Engineer: How does the starting design, a 78-residue minibinder, sit on this Streptococcus MarR family transcriptional regulator?

Target: MHGKDPFSEFRDFINTMESRVQELGKVHGIEHLAGPQGFAVKCLSDNQDKEIFIKDIEKRLCISKSVVSNLVKRMEKNGFVELVTSDKDKRYKYVHLTELGKKKAQDVIHFREAIYEQLLEGVSKEDAETAFRVFHQIHKNLEKIRSNLCLKFLNV

Starting binder: GFKELMKMSEEDFERWMNEQLSKVMEMAEKAGSKEGLALAFTMFLTLMMIYLFRTGSPLAYIFIPPEVMRQMKKMAES

In silico complex, binder last:
Amino acid sequence: MHGKDPFSEFRDFINTMESRVQELGKVHGIEHLAGPQGFAVKCLSDNQDKEIFIKDIEKRLCISKSVVSNLVKRMEKNGFVELVTSDKDKRYKYVHLTELGKKKAQDVIHFREAIYEQLLEGVSKEDAETAFRVFHQIHKNLEKIRSNLCLKFLNV
Amino acid sequence: GFKELMKMSEEDFERWMNEQLSKVMEMAEKAGSKEGLALAFTMFLTLMMIYLFRTGSPLAYIFIPPEVMRQMKKMAES
Repeated sequence: MHGKDPFSEFRDFINTMESRVQELGKVHGIEHLAGPQGFAVKCLSDNQDKEIFIKDIEKRLCISKSVVSNLVKRMEKNGFVELVTSDKDKRYKYVHLTELGKKKAQDVIHFREAIYEQLLEGVSKEDAETAFRVFHQIHKNLEKIRSNLCLKFLNV
Repeated sequence: GFKELMKMSEEDFERWMNEQLSKVMEMAEKAGSKEGLALAFTMFLTLMMIYLFRTGSPLAYIFIPPEVMRQMKKMAES
């Protein structure tokens, strides 16, 4: 009696994706890094030439101060980062990626590539590139006009 | 608006999602052009991001661009 309404099918799709992401995370040894820690580690890896402070992480990840504080504590406990006194202002500490953290940043990159490879299985490279270009262009146009234009079309 | 969508009961949200997904599926079935299919696909992706954001799914950190995440948080608070 169930399984044919669109939301039920959508929810099953999301649950399947969550399960696959968890499986791939285990395979790549990054169970701690599938969520916000992985995003933070990659962000730090991309910005190794800068001192990245906790408030920079708040902005980049769009999370509250208390959530960032707990996130950084967990990353430090896991050995991915360390807090280092800033050369620019000794009152502040910045978040520094450890050598293990750098290694894990690469694992996160490979993990994300594996996710996209599985999602695009059976999809030609040309079709995937076209779909990403179309999505990216529409997203840019929405930002120019209004951030929530699609939400207004959906009557939100 | 968006704030009301985040405050809906679970039952109301599921009903709303079912309505929107039905509309998107109908748009995709009736699309006669690549532009029509792209619009339907874009609306599907928007619905997926709304769902991931509201439910707090870890997939949000994979599939929602950071700029969009910031915008959604602002809309939810205003």

Analyst: Binder helices 2 and 3 cover the target's Phe7, Phe10 and Ile14. Helix 4 lies against target Val21 and Ile115, while helix 5 reaches target Cys62 and Leu151. All structures and outcomes here are computed, not measured, and reflect how a model rates each predicted interface.

Engineer: Step 1 is T42I/L52M/M75K. The binder's Thr42 touches target Ile138, its Leu52 target Ile14, and its Met75 target Asn148 and Leu151.

Analyst: It ranks about level, so the start stays. Ile42 meets target Val134 and Phe135, while the other two positions lose contact, possibly cancelling a gain.

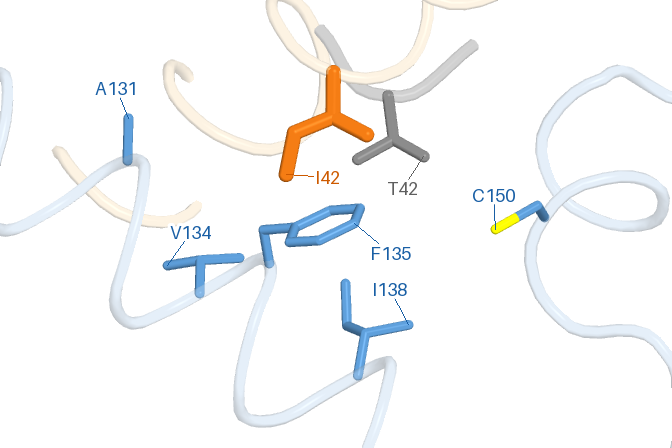
T42I is shown near target Val134 and Phe135, with the old side chain gray, the new one orange and target residues blue. Here and below, any dashes link polar atoms that lie close in one sampled model; the text goes by what most predictions agree on, which may be fewer bonds.

Engineer: What about Y51D/Y61R/I62L? Tyr51 covers target Phe7, Phe10 and Ile14, Tyr61 meets target Pro36, and Ile62 target Val21.

Analyst: That ranks far lower, with no reliable placement. Burying aspartate among hydrophobic residues may be costly, though the mutations aren't separated.

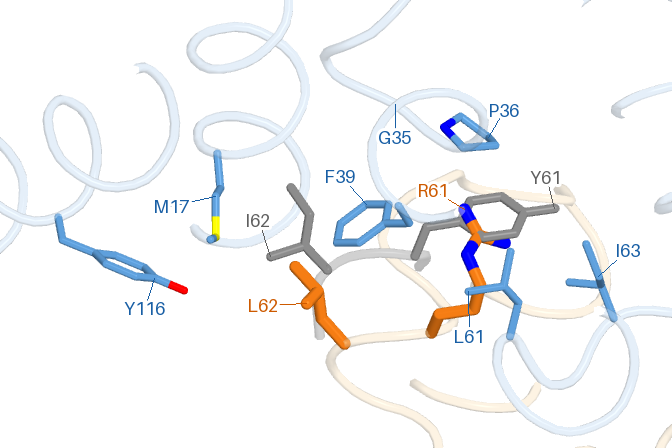
Y61R and I62L appear with target Met17, Pro36 and Tyr116.

Engineer: Step 3 is F44N/Y51F/L59F. Phe44 and Tyr51 share target Phe10, and Leu59 rests on target Met17 and Val21.

Analyst: It ranks far lower, and its pose is uncertain. Asparagine may leave target Phe10 poorly covered.

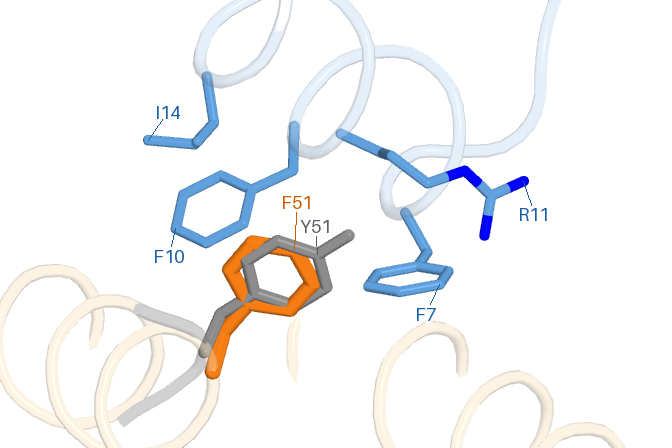
Y51F is shown beside target Phe7, Phe10, Arg11 and Ile14.

Engineer: And E14R/Y51R/M75L? Glu14 and Tyr51 both touch target Phe7, and Met75 touches target Leu151.

Analyst: This ranks far lower too, without a dependable pose. Arginine at 51 probably suits that hydrophobic patch poorly.

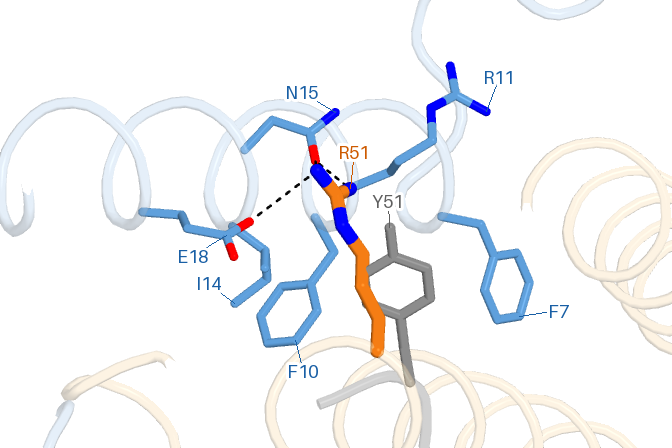
Y51R appears among target Phe7, Phe10, Arg11 and Ile14.

Engineer: Step 5 is N18H/L59P/F63W. Asn18 hydrogen-bonds to the backbone of target Phe7, while Leu59 and Phe63 share target Met17.

Analyst: The variant ranks far lower and can't be placed confidently. Proline could distort helix 4, or tryptophan could crowd its site.

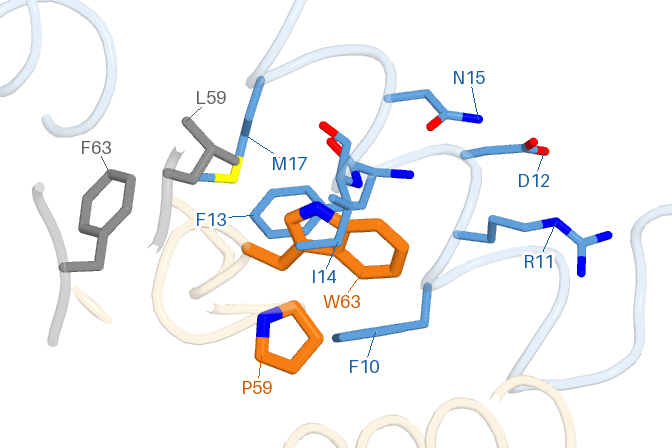
F63W and L59P are laid onto the earlier pose near target Ile14 and Met17.

Engineer: How about L21G/I62K/P66D? The old residues touch target Phe10, Ile115 and Phe39, respectively.

Analyst: It ranks far lower, with no trustworthy pose. Replacing nonpolar contacts with a gap and charges is a plausible cause.

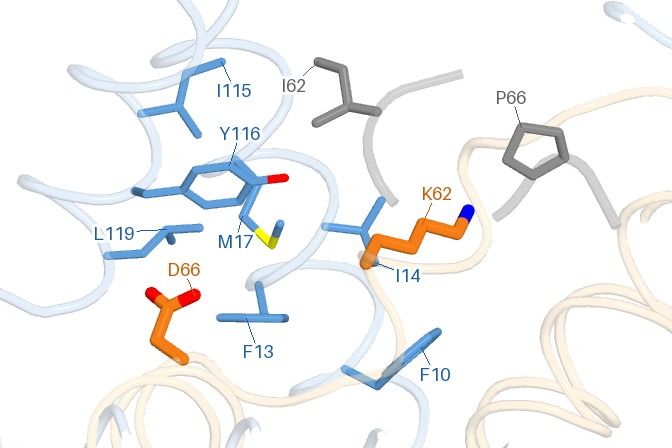
I62K and P66D are laid onto the earlier pose with target Met17, Ile115 and Tyr116.

Engineer: Step 7 is P66F/M72F/M75K. Pro66 touches target Phe39, Met72 has no stable partner, and Met75 meets target Asn148 and Leu151.

Analyst: This ranks far higher and becomes the best design so far. The pose shifts: Phe72 nestles against target Leu120, Ala131 and Phe132, Lys75 lies along target Val123 and Ala128, and Phe66 lacks a lasting contact. Helix 5 seems to gain a hydrophobic anchor, though no single mutation can be credited.

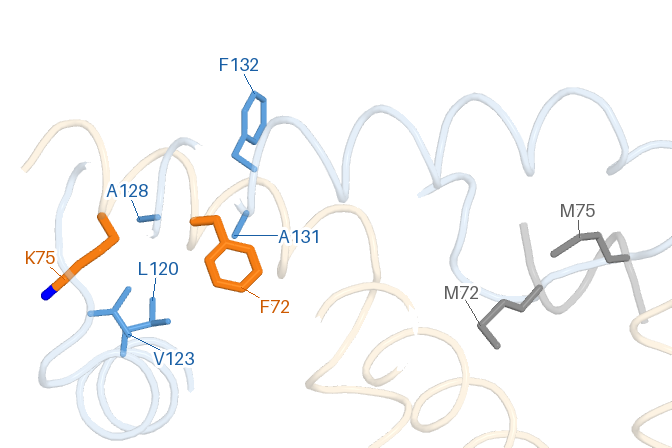
M75K and M72F appear near target Leu120 and Phe132, with the old binder laid onto the new pose.

Engineer: On that design, what does L59F/Y61E/I62L do? Leu59 and Ile62 share target Val21, and Tyr61 covers target Gly35, Pro36 and Phe39.

Analyst: It ranks about the same and isn't kept. In a shifted pose, Phe59 retains target Val21, Glu61 target Pro36, and Leu62 the backbone hydrogen bond to target Tyr116. Helix 4 apparently tolerates some substitution.

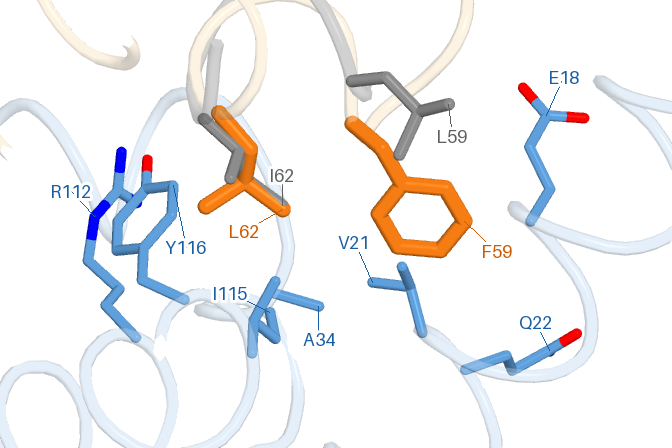
I62L and L59F are shown with target Val21, Arg112 and Tyr116.

Engineer: Step 9 is N18I/I62A/K73V. Asn18 hydrogen-bonds to target Asp5 and Phe7, Ile62 contacts target Val21, Phe111 and Ile115, and Lys73 target Phe132.

Analyst: The result ranks far lower. Val73 keeps its partner, but Ile18 loses the hydrogen bonds and Ala62 retains only its backbone bond. Either loss could matter.

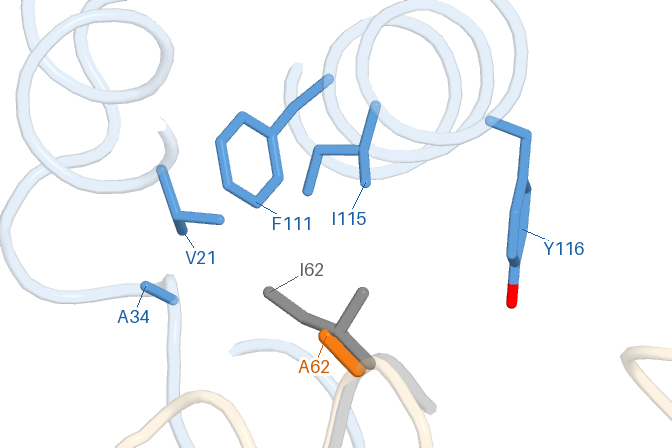
I62A appears beside target Val21, Phe111 and Ile115.

Engineer: And P65S/K74M/S78E? Pro65 touches target Phe135, His139 and Phe153, Lys74 pairs with target Glu113, and Ser78's backbone bonds to target Lys125.

Analyst: That ranks far lower. The binder shifts, Ser65 moves to target Phe39, and the other two disengage. Lost packing and a lost salt bridge probably contribute.

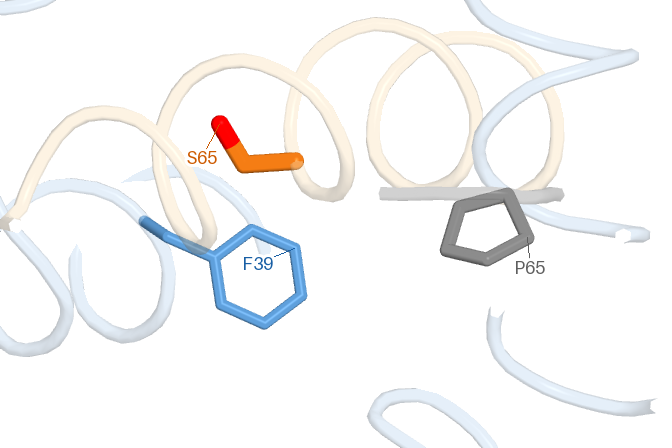
P65S is shown near target Phe39, with the old binder laid onto the new pose.

Engineer: Step 11 is I64T/P65I/E67G. Ile64 and Pro65 share target Phe153, and Glu67 sits against target Tyr116, near target Glu113.

Analyst: It ranks lower. Thr64 and Gly67 only graze target Tyr116, and Ile65 finds no stable partner. Lost packing seems to outweigh any relief of charge repulsion.

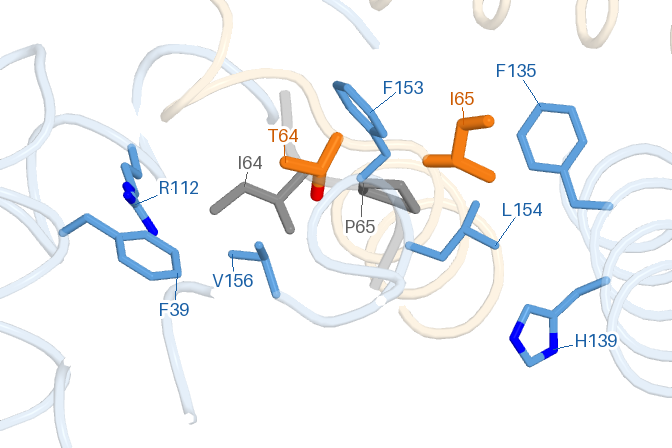
I64T and P65I appear with target Phe39, Phe135 and Phe153.

Engineer: What of L21E/L52H/V68I? Leu21 covers target Pro6, Phe7 and Phe10, Leu52 meets target Ile14, and Val68 target Tyr116 and Phe135.

Analyst: This ranks far lower, leaving the pose unresolved. Polar side chains likely fit poorly against the hydrophobic patch.

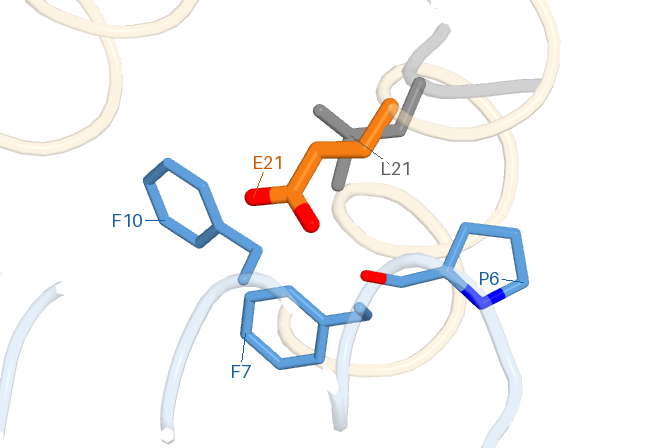
L21E is laid onto the earlier pose beside target Pro6, Phe7 and Phe10.

Engineer: Step 13 is S22E/T42I/M49Y. Ser22 grazes target Pro6, Thr42 meets target Phe135 and Ile138, and Met49 has no consistent contact.

Analyst: It ranks higher and is now the best design so far. Glu22 rests on target Pro6, Ile42 on target Val134 and Phe135, and Tyr49 stays unengaged. Isoleucine may suit that nonpolar surface, a benefit perhaps masked in step 1, but neither step isolates it.

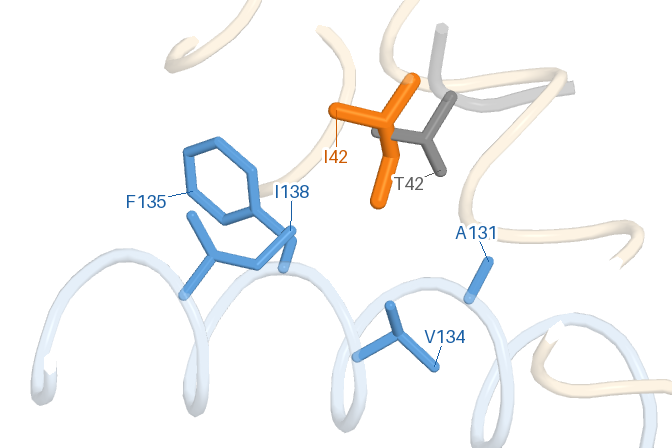
T42I is shown with target Val134, Phe135 and Ile138.

Engineer: From there, how does L21F/A38N/S78Y fare? Leu21 touches target Phe7 and its neighbours, Ala38 target Ala131 and Val134, and Ser78 target Lys125.

Analyst: It ranks far lower. Phe21 keeps those partners, but the pose shifts, Asn38 disengages and Tyr78 loses the backbone bond. Added bulk may displace the helices.

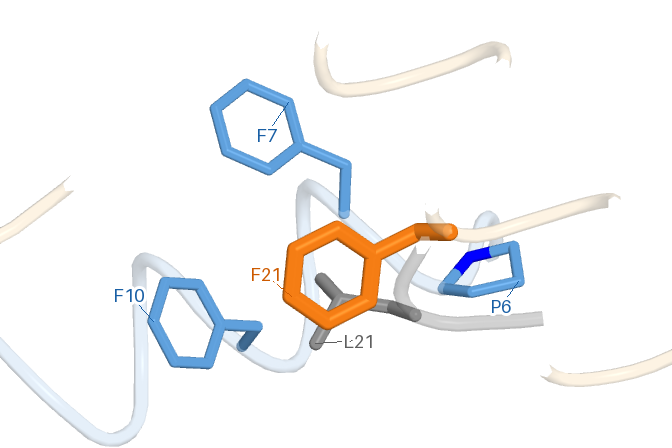
L21F appears against target Pro6, Phe7 and Phe10.

Engineer: Step 15 is P58A/Y61F/E67R. Pro58 touches target Ala34, while Tyr61 and Glu67 share target Phe39.

Analyst: That one ranks far lower. With no credible pose, there are no contacts to explain why.

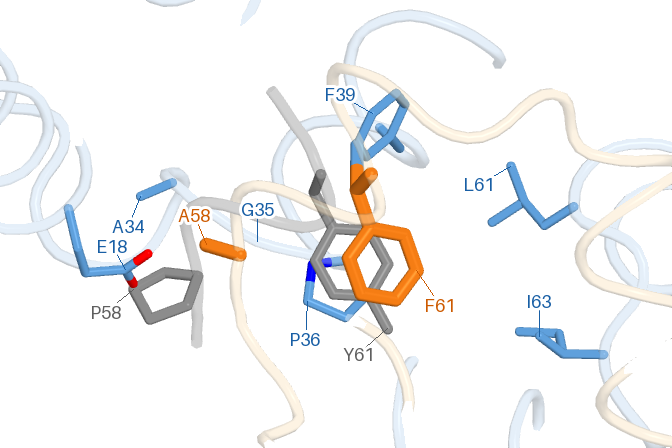
Y61F and P58A are shown near target Ala34, Pro36 and Phe39.

Engineer: And A38F/F53Y/P58L? Ala38 faces target Ala131 and Val134, Phe53 brushes target Ile63, and Pro58 meets target Ala34.

Analyst: The combination ranks lower. Phe38 trades target Val134 for Asp127 and Thr130, Tyr53 has no stable partner, and Leu58 meets target Gly35. Position 38 may have little room for a ring.

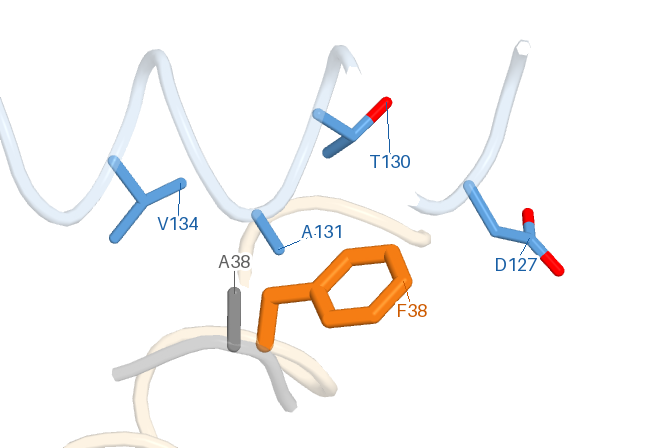
A38F appears beside target Asp127, Thr130, Ala131 and Val134.

Engineer: Step 17 is M69L/F72W/A76R. Met69 covers target Phe132 and Phe135, while Phe72 and Ala76 share target Ala128.

Analyst: It ranks far lower. Leu69 keeps its partners, but Trp72 leaves target Ala131, Arg76 bonds to target Val123's backbone, and the binder's Lys75 loses its hydrogen bonds. Larger residues may unseat helix 5.

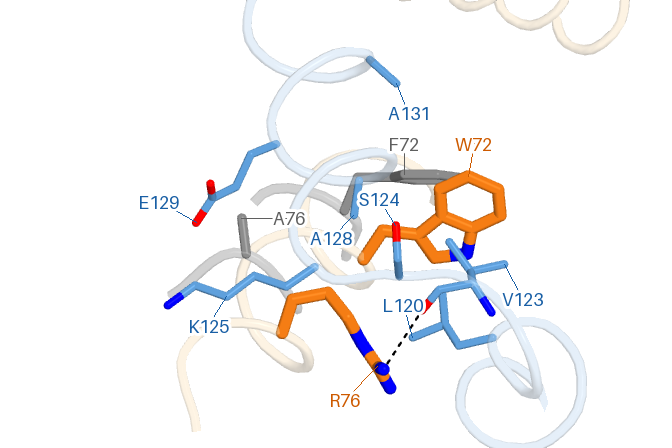
F72W and A76R are shown with target Leu120, Val123 and Ala128.

Engineer: What about A38L/F44I/L47I? Ala38 touches target Ala131 and Val134, Phe44 target Phe10 and Phe13, and Leu47 just brushes target Phe10.

Analyst: This ranks lower. Leu38 adds target Thr130, but neither isoleucine holds a contact. Lost aromatic packing or crowding at 38 could be responsible.

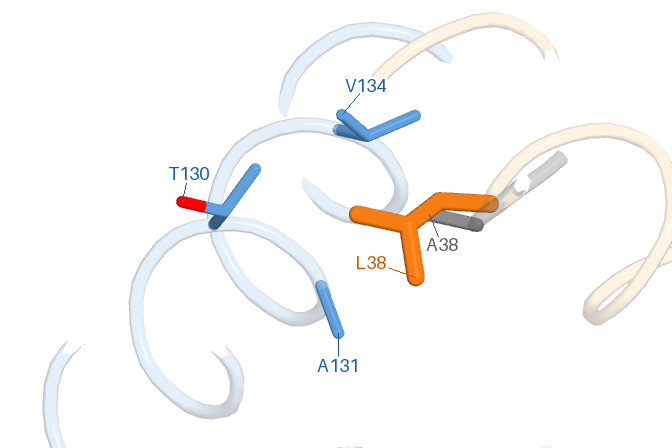
A38L appears with target Thr130, Ala131 and Val134.

Engineer: Which design is best overall?

Analyst: The one from step 13, carrying S22E/T42I/M49Y/P66F/M72F/M75K. It ranks far higher than the start, with a confidently predicted interface.

Its sequence: GFKELMKMSEEDFERWMNEQLEKVMEMAEKAGSKEGLALAFIMFLTLMYIYLFRTGSPLAYIFIPFEVMRQFKKKAES

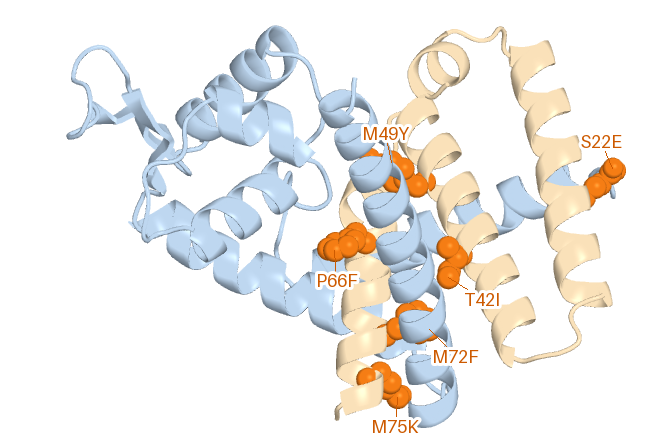
The final complex shows the target pale blue, the binder pale orange and the mutated side chains as orange spheres.

Engineer: So what does this target want from a binder?

Analyst: The predictions favor covering its hydrophobic surfaces closely. Around target Phe7, Phe10 and Ile14, that means aliphatic Leu21 and aromatic Phe44 and Tyr51 on the binder, with Asn18 hydrogen-bonding at the edge. Near target Phe111, binder position 62 suits isoleucine or leucine. From target Leu120 to Phe135, the favored binder residues are nonpolar Ile42, Met69 and Phe72, small Ala38 and Ala76, and Lys75 bonding to the target's backbone.

Because mutations come in groups, each preference is an inference. Still, the predictions argue against charges at binder positions 21, 51 and 62, trimming side chains that carry contacts, and extra bulk at 38, 72 and 76.